# Editing a minibinder against a Pseudoalteromonas DUF2384 protein

The starting design is a 67-residue minibinder with three helices. Its target is a DUF2384 domain-containing protein from an unclassified Pseudoalteromonas, and the sequence used may be a single domain of it.

Target: MRSVKMTNRKSKISNYDFMKIISNARVTKKSSPLEVINFIHMGVTINDLFKFANAIECDIDLITRALNTTKRKLISNSGARLNKQLSENAVEIARLTTIAMEYFADLKEWNEWLDKVHTQFNDKTPRSFIGSIRGRELIEQTIYSLKSQAILTIHQL

Starting binder: ETSFEELAARIRGKSLEEKIEIVEALLDEFFYRAGNDPSSGFPSRSFAILVVFLYARLRRRARRRRR

Modelled complex:
């Protein structure tokens, strides 16, 4: 069975968990809301933010723009951790990206999708909305719609 | 268009046998890429599972026709 051969490679293409990456494994995509809240209060380290950006194949400047801050502002604060508000927004982007990889074939496709103009995003890019709560809600709803449509399409093919 | 949408467009309207051949070739590519280019990150596990689900449905239809 061809699926058995793909199973043998699971560890190399294993499920994405960017919650784990952005937190140095203090939380995962399966962590409870309370565990995530406690991590957010502790704060995302600047090092782990950079690791997260690299892991999703995204320029750090795009991440800091989404957070409405700059690399310079982060480095000039000697605390080494994002404040609660920045940490929450960064964690939410990591959660969203983890959800996206439940549909997209690879991170290249996800990043390209984020950078294309879509009519449902008022003829702007989804990336331009990723920094806000409502923007992330729209992106998440769109991913869910893509997944649902794919299942329906399979039943019709 | 996403990778799934491209696959769907490629096989829409083809015979059941042609659909199976195309999907089998794609699954063979997944295995080849996993063995020879694992750093590419293609395909995601979820995309591979979606294609396997499509394959299983096509094969089930083919079995019903032969009966």
């Amino acid at each position: 069975m061809r699926s058995v051969k793909m199973t043998n490679r699971k560890s190399k293409i294993s499920n994405y968990d960017f919650m784990k990456i952005i937190s140095n494994a203090r939380v995962t995509k399966k962590s409870s809301p309370l565990e995530v809240i406690n991590f957010i209060h502790m704060g995302v380290t600047i090092n782990d933010l950079f690791k997260f950006a690299n892991a999703i194949e995204c320029d750090i400047d795009l991440i800091t723009r989404a957070l409405n801050t700059t690399k310079r502002k982060l480095i000039s604060n000697s605390g080494a951790r994002l404040n609660k508000q920045l940490s929450e927004n960064a964690v939410e982007i990591a959660r969203l990206t983890t959800i996206a990889m439940e549909y997209f074939a690879d991170l290249k496709e996800w990043n390209e999708w984020l950078d294309k103009v879509h009519t449902q995003f008022n003829d702007k890019t989804p990336r331009s909305f990723i920094g806000s709560i409502r923007g992330r809600e729209l992106i998440e709803q769109t991913i869910y719609s893509l997944k649902s449509q794919a299942i329906l399409t399979i039943h019709q093919l | 268009e996403t990778s799934f949408e491209e696959l769907a467009a490629r096989i829409r309207g083809k015979s059941l046998e042609e659909k199976i051949e195309i999907v089998e070739a794609l699954l063979d590519e997944f295995f080849y890429r996993a063995g020879n280019d694992p750093s590419s990150g293609f395909p995601s596990r979820s995309f591979a599972i979606l294609v396997v689900f499509l394959y299983a449905r096509l094969r089930r239809r083919a079995r019903r026709r032969r009966r």

The binder's first and third helices lie against the target's last helix, from Ala150 to the terminal Leu157. The binder's N-terminus and the loop before helix 3 meet the target between Glu102 and Glu109, while helix 2 reaches the target's N-terminal stretch. All structures and outcomes here come from computer prediction, with nothing measured.

## Glu24Asp and Pro38Thr

Binder Glu24 only grazes target Arg2, and loop residue Pro38 rests against target Lys12. Changing both is predicted to be tolerated, and the starting design remains the current lead. Asp24 forms a salt bridge with Arg2, while Thr38 has no lasting contact, so gains and losses may cancel.

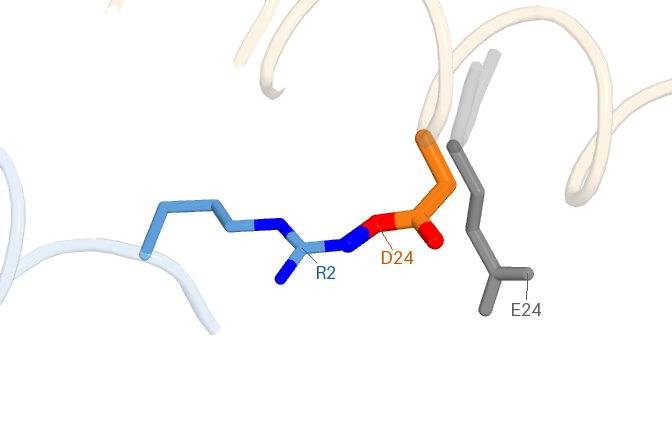
Glu24Asp beside target Arg2, with the old side chain in gray, the new one in orange and target residues in blue. Each close-up shows one of several predicted models, with close polar atoms joined by dashes; the text follows the consensus of the predictions, so the two can differ.

## Lys19Glu

In helix 2, Lys19 hydrogen-bonds to the backbone of target Leu157. Reversing its charge is predicted to impair binding severely, and the model cannot place the variant reliably. Leu157 ends the modelled chain, so its carboxylate would probably welcome a lysine and repel a glutamate.

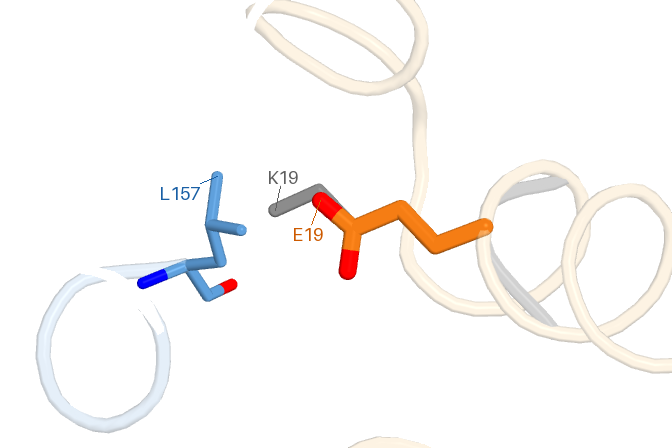
Lys19Glu near target Leu157, with the variant laid onto the earlier design's pose.

## Gly35Ala

Gly35, also in helix 2, has no regular contact with the target. With alanine there, the modelled interface improves, and this variant becomes the current lead. Ala35 makes no steady contact either, though binder Ser44 now touches target Tyr16. Alanine favors helices more than glycine does, so it may act by steadying the binder's fold.

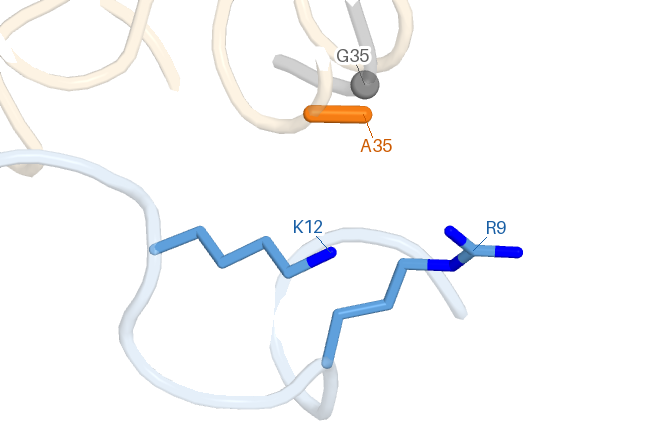
Gly35Ala with target Arg9 and Lys12.

## Asp37Leu

Asp37 sits in the loop after helix 2 without engaging the target. Leucine here is expected to hurt, and the edit is dropped. Leu37 also finds no partner, but nearby contacts rearrange: binder Phe42 leaves target Ala105 and Asp106, and binder Arg33 pairs with Asp106. The aspartate may help shape the loop.

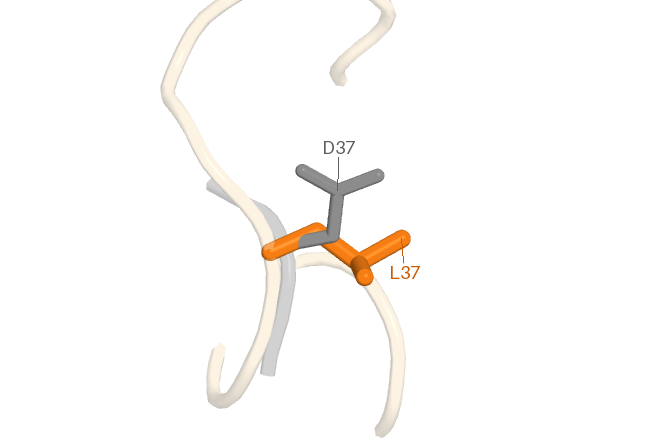
Asp37Leu, with no target residue close enough to draw.

## Phe4Leu

Phe4, in helix 1, nestles among target Tyr103, Ala150, Thr153 and Ile154. Swapping it for leucine is predicted to be highly damaging, leaving no dependable binding pose. Leucine is hydrophobic too, but probably lacks the reach and flat face needed to cover this patch.

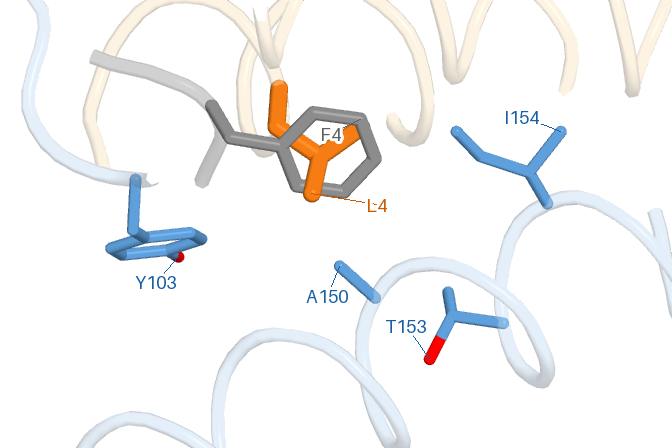
Phe4Leu with target Tyr103, Ala150, Thr153 and Ile154.

## Ser3Glu

Next door, Ser3 hydrogen-bonds to target Glu109 through both its backbone and its side chain. The modelled interface deteriorates sharply with glutamate, and the binder's position becomes uncertain. The edit removes the hydroxyl that bonds to Glu109 and likely adds charge repulsion.

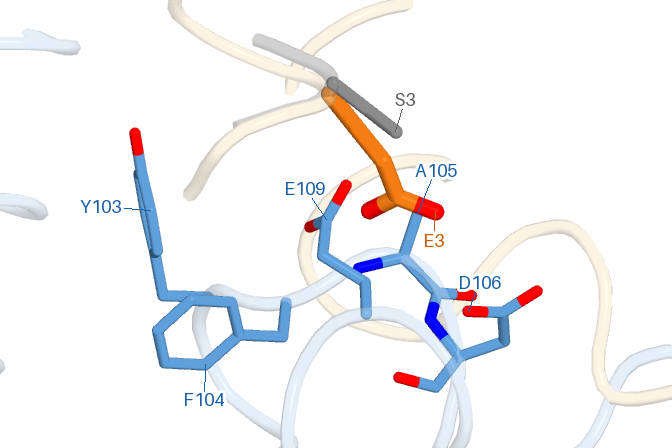
Ser3Glu laid onto the earlier design's pose, near target Tyr103 through Asp106 and Glu109.

## Arg45Glu and Phe53Met

Both positions are in helix 3. Arg45 lies against target Ile13 and Asn15 and shares a backbone hydrogen bond with Ser14, while Phe53 touches target Ile151, Ile154 and His155. Together the edits are predicted to improve binding, and both pass into the current lead.

Glu45 keeps the backbone bond and adds a hydrogen bond to Asn15, whereas Met53 touches only Ile151. An acidic residue may suit the target's lysine-rich N-terminal region, but neither edit can be credited separately.

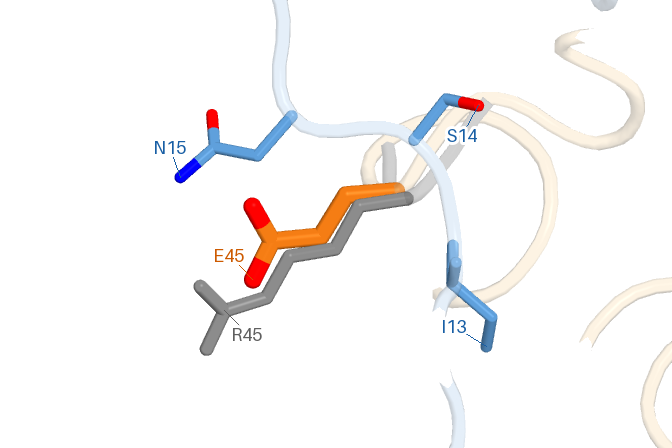
Arg45Glu with target Ile13, Ser14 and Asn15.

## Asp37Leu alongside Glu45 and Met53

The same loop edit is now made in the updated lead, where Asp37 still has no steady target contact. It is predicted to impair binding here too and is not kept. Leu37 stays unengaged, and binder Phe31 loses target Ile13. Two similar outcomes suggest that the loop prefers a polar residue here.

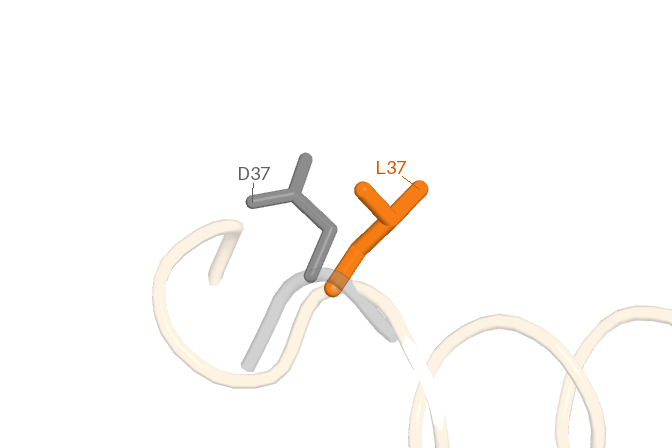
Asp37Leu in the updated binder, with no target residue near enough to show.

## Ser3Ala

This edit removes only the hydroxyl from Ser3, one of its two links to target Glu109. It is expected to hurt considerably. Ala3 retains the backbone bond, but the binder shifts and loses contacts with target Ile13 and Ser14. Since uncharged alanine and charged glutamate both fare badly, the hydroxyl itself appears to matter.

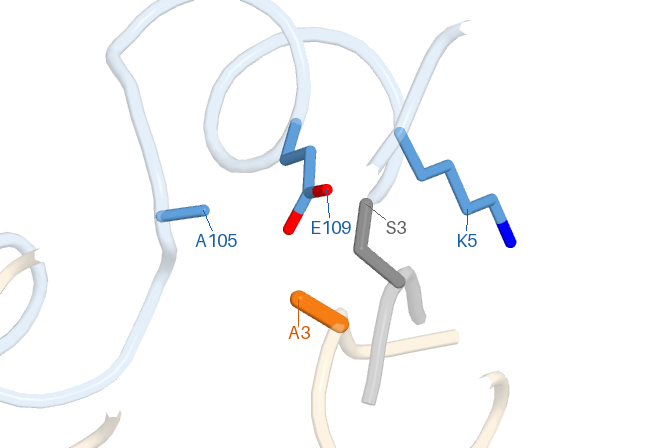
Ser3Ala with target Lys5, Ala105 and Glu109.

## Arg12Tyr and Gly41Trp

These edits fall in two binder loops: Arg12 rests on target Leu157, and the backbone of Gly41 hydrogen-bonds to target Ser14 and Tyr16. The pair is predicted to be very damaging.

Tyr12 hardly reaches Leu157. Trp41 gives up both backbone bonds and engages target Asp106, which binder Phe42 abandons along with Ala105. The bulky ring may distort the loop, though either edit could be responsible.

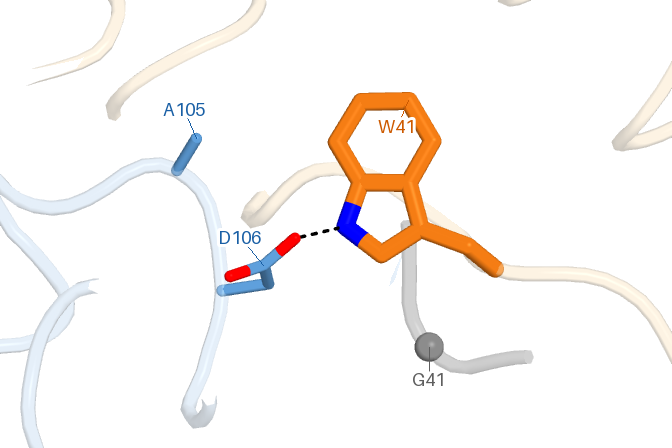
Gly41Trp near target Ala105 and Asp106, with the old binder laid onto the new pose.

## Lys19Tyr

Here an aromatic residue replaces the lysine that bonds to the backbone of target Leu157. Predicted binding suffers greatly, and no trustworthy pose emerges. Tyrosine is neutral, so repulsion cannot explain both results at this position. The common factor is probably the loss of lysine's flexible, positively charged side chain.

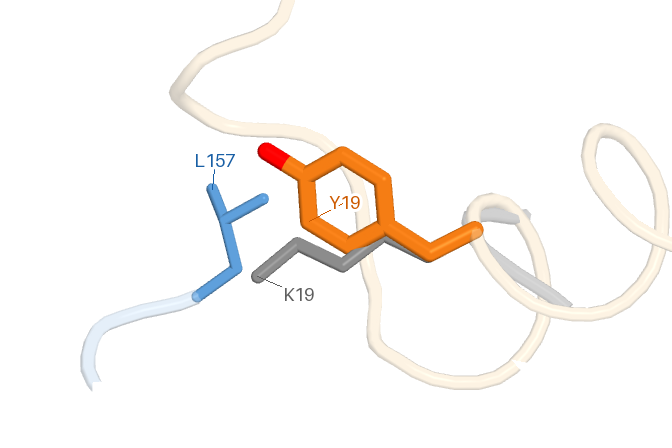
Lys19Tyr near target Leu157, superimposed on the earlier design's pose.

## Leu50Phe

Leu50, in helix 3, sits against target Tyr103 and Ala150. With phenylalanine, the modelled interface deteriorates badly and the docking becomes unreliable. Binder Phe4 already covers the same two residues, so there may be no room for a second ring.

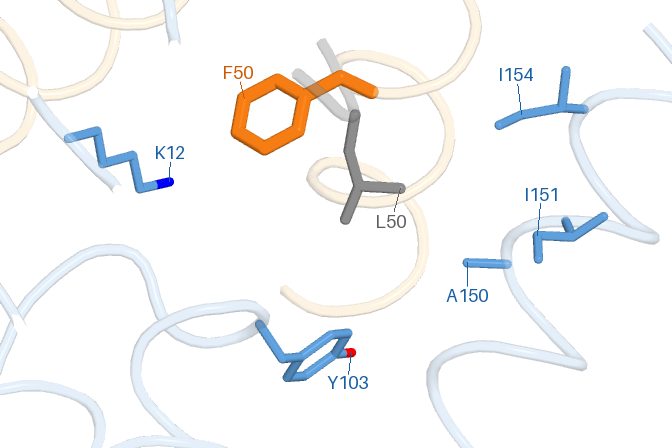
Leu50Phe with target Lys12, Tyr103, Ala150, Ile151 and Ile154.

## Arg61Tyr

Near the binder's C-terminus, Arg61 supplies another hydrogen bond to the backbone of target Leu157. Tyrosine is predicted to impair binding heavily, and the model settles on no convincing arrangement. As with Lys19, the target's chain end seems to want a positive partner.

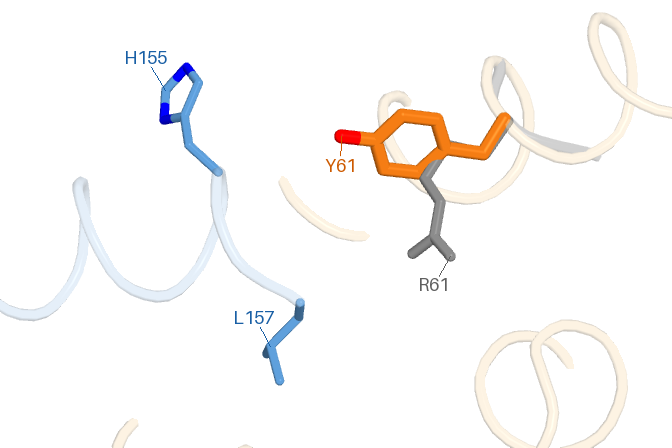
Arg61Tyr near target His155 and Leu157, laid onto the earlier design's pose.

## Ala34Lys

Ala34, in helix 2, fits against target Lys12 and Ile13. Lysine is expected to hurt a great deal, and the resulting complex is too uncertain to interpret. A long, positive side chain would plausibly crowd this spot and repel Lys12.

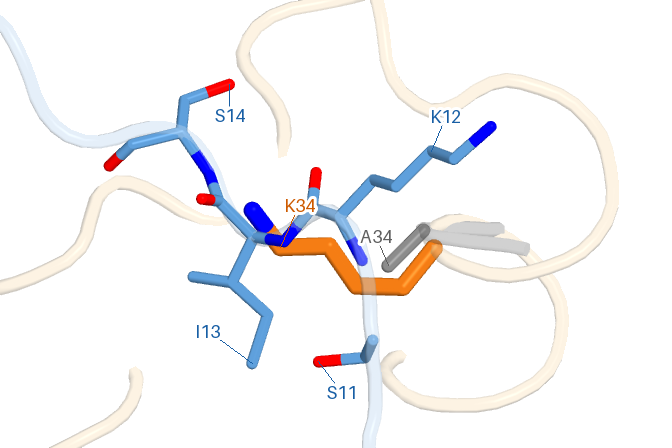
Ala34Lys near target Ser11 through Ser14, overlaid on the earlier design's pose.

## Met53Phe and Tyr55Trp

This variant restores phenylalanine at position 53, where methionine touches target Ile151, and enlarges Tyr55, which has no steady target contact. The modelled interface deteriorates, so the current lead stands.

Phe53 reaches both Ile151 and Ile154, Trp55 gains no partner, and binder Leu50 trades target Tyr103 for Ile154. Extra contact at position 53 is evidently no guarantee, but the cost could come from either edit.

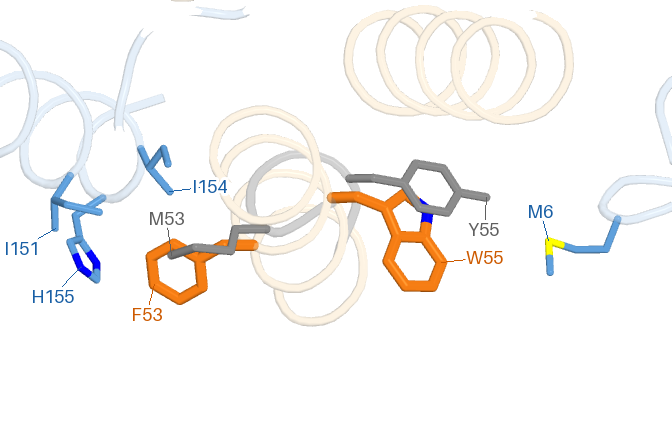
Met53Phe and Tyr55Trp with target Met6, Ile151, Ile154 and His155.

## Ser46Gly

Early in helix 3, Ser46 leans on target Glu102 and hydrogen-bonds to its backbone. Removing the side chain is predicted to be advantageous, and the edit joins the current lead.

Gly46 only brushes target Met101 and Glu102. However, binder Ser44 gains a hydrogen bond to the Met101 backbone, and binder Glu45 picks up target Ile13 while losing its bond to Asn15. Glycine may let this end of the helix settle closer.

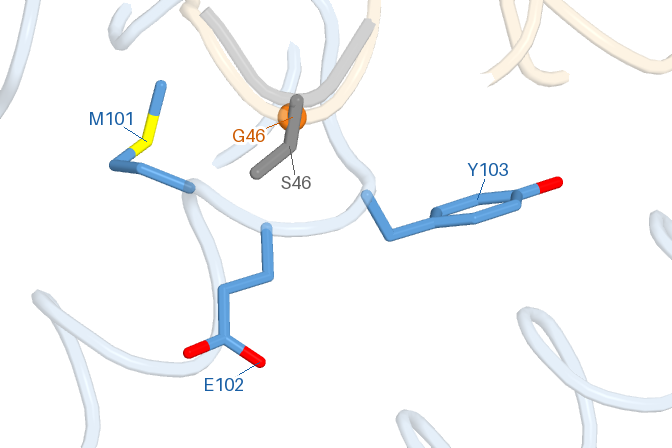
Ser46Gly with target Met101, Glu102 and Tyr103.

## Arg57Met

Arg57, further along helix 3, lies across target Ile154 and His155 and hydrogen-bonds to the His155 backbone. Methionine is predicted to be tolerated, without displacing the current lead. Met57 keeps only the packing against His155, which suggests that this arginine's charge and hydrogen bond are dispensable.

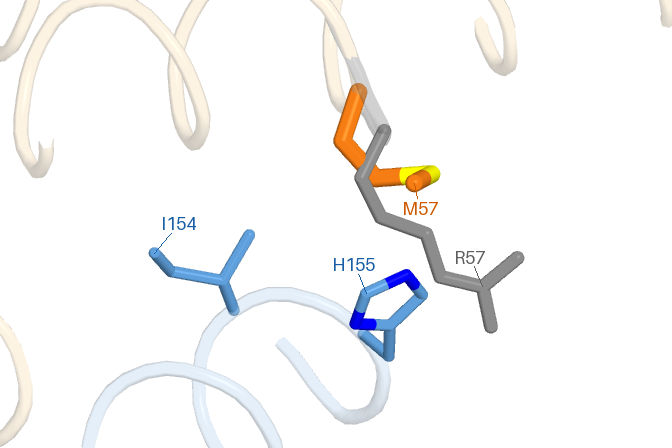
Arg57Met with target Ile154 and His155.

## Thr2Ser

At the binder's N-terminus, Thr2 hydrogen-bonds to target Tyr103 and touches both Tyr103 and Phe104. Serine leaves predicted binding about the same and is not adopted. Ser2 holds on to Tyr103 but loses Phe104, so threonine's methyl group seems to add little.

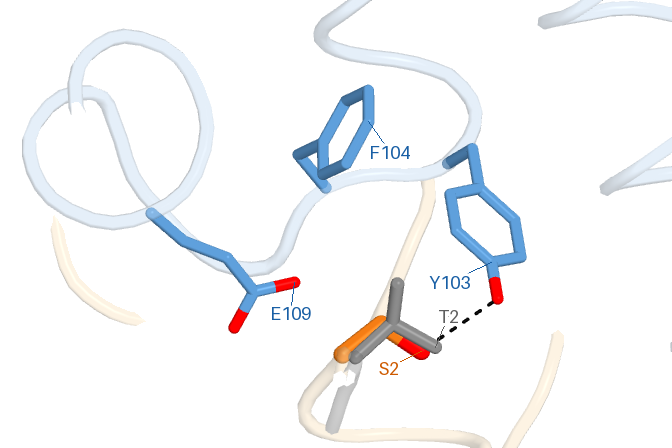
Thr2Ser with target Tyr103, Phe104 and Glu109.

## What this target wants from a binder

The best design carries Gly35Ala, Arg45Glu, Ser46Gly and Phe53Met. Its modelled interface is confident and much better than that of the starting design.

Final binder: ETSFEELAARIRGKSLEEKIEIVEALLDEFFYRAANDPSSGFPSEGFAILVVMLYARLRRRARRRRR

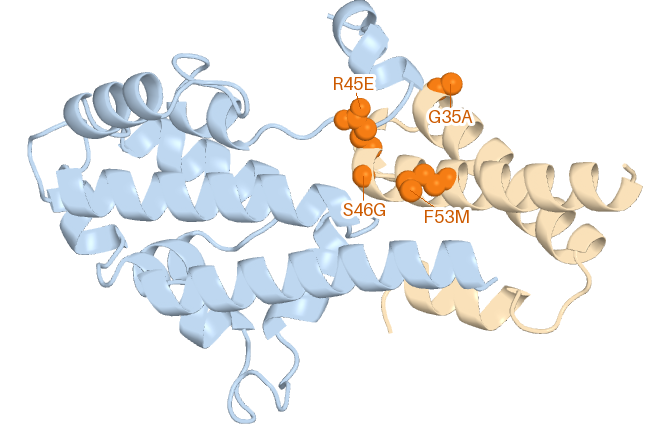
The final complex, with the target in pale blue, the binder in pale orange and the side chains that differ from the start as orange spheres.

The predictions favor a closely fitted hydrophobic center, with binder Phe4 and Leu50 on the target patch around Tyr103 and Ala150. A smaller residue at 4 or a larger one at 50 is expected to be costly. Polar anchors flank that center: the hydroxyl of binder Ser3 meets target Glu109, and positively charged Lys19 and Arg61 meet Leu157. That last pairing might differ if the natural protein continues beyond this residue.

Elsewhere on the binder, the predictions favor small residues, namely alanine at 34 and 35 and glycine at 46. Glu45 and Met53 are supported as a pair, while positions 2 and 57 accept serine and methionine respectively. The models argue against leucine in place of Asp37, lysine facing target Lys12, and the bulky combination of Tyr12 and Trp41.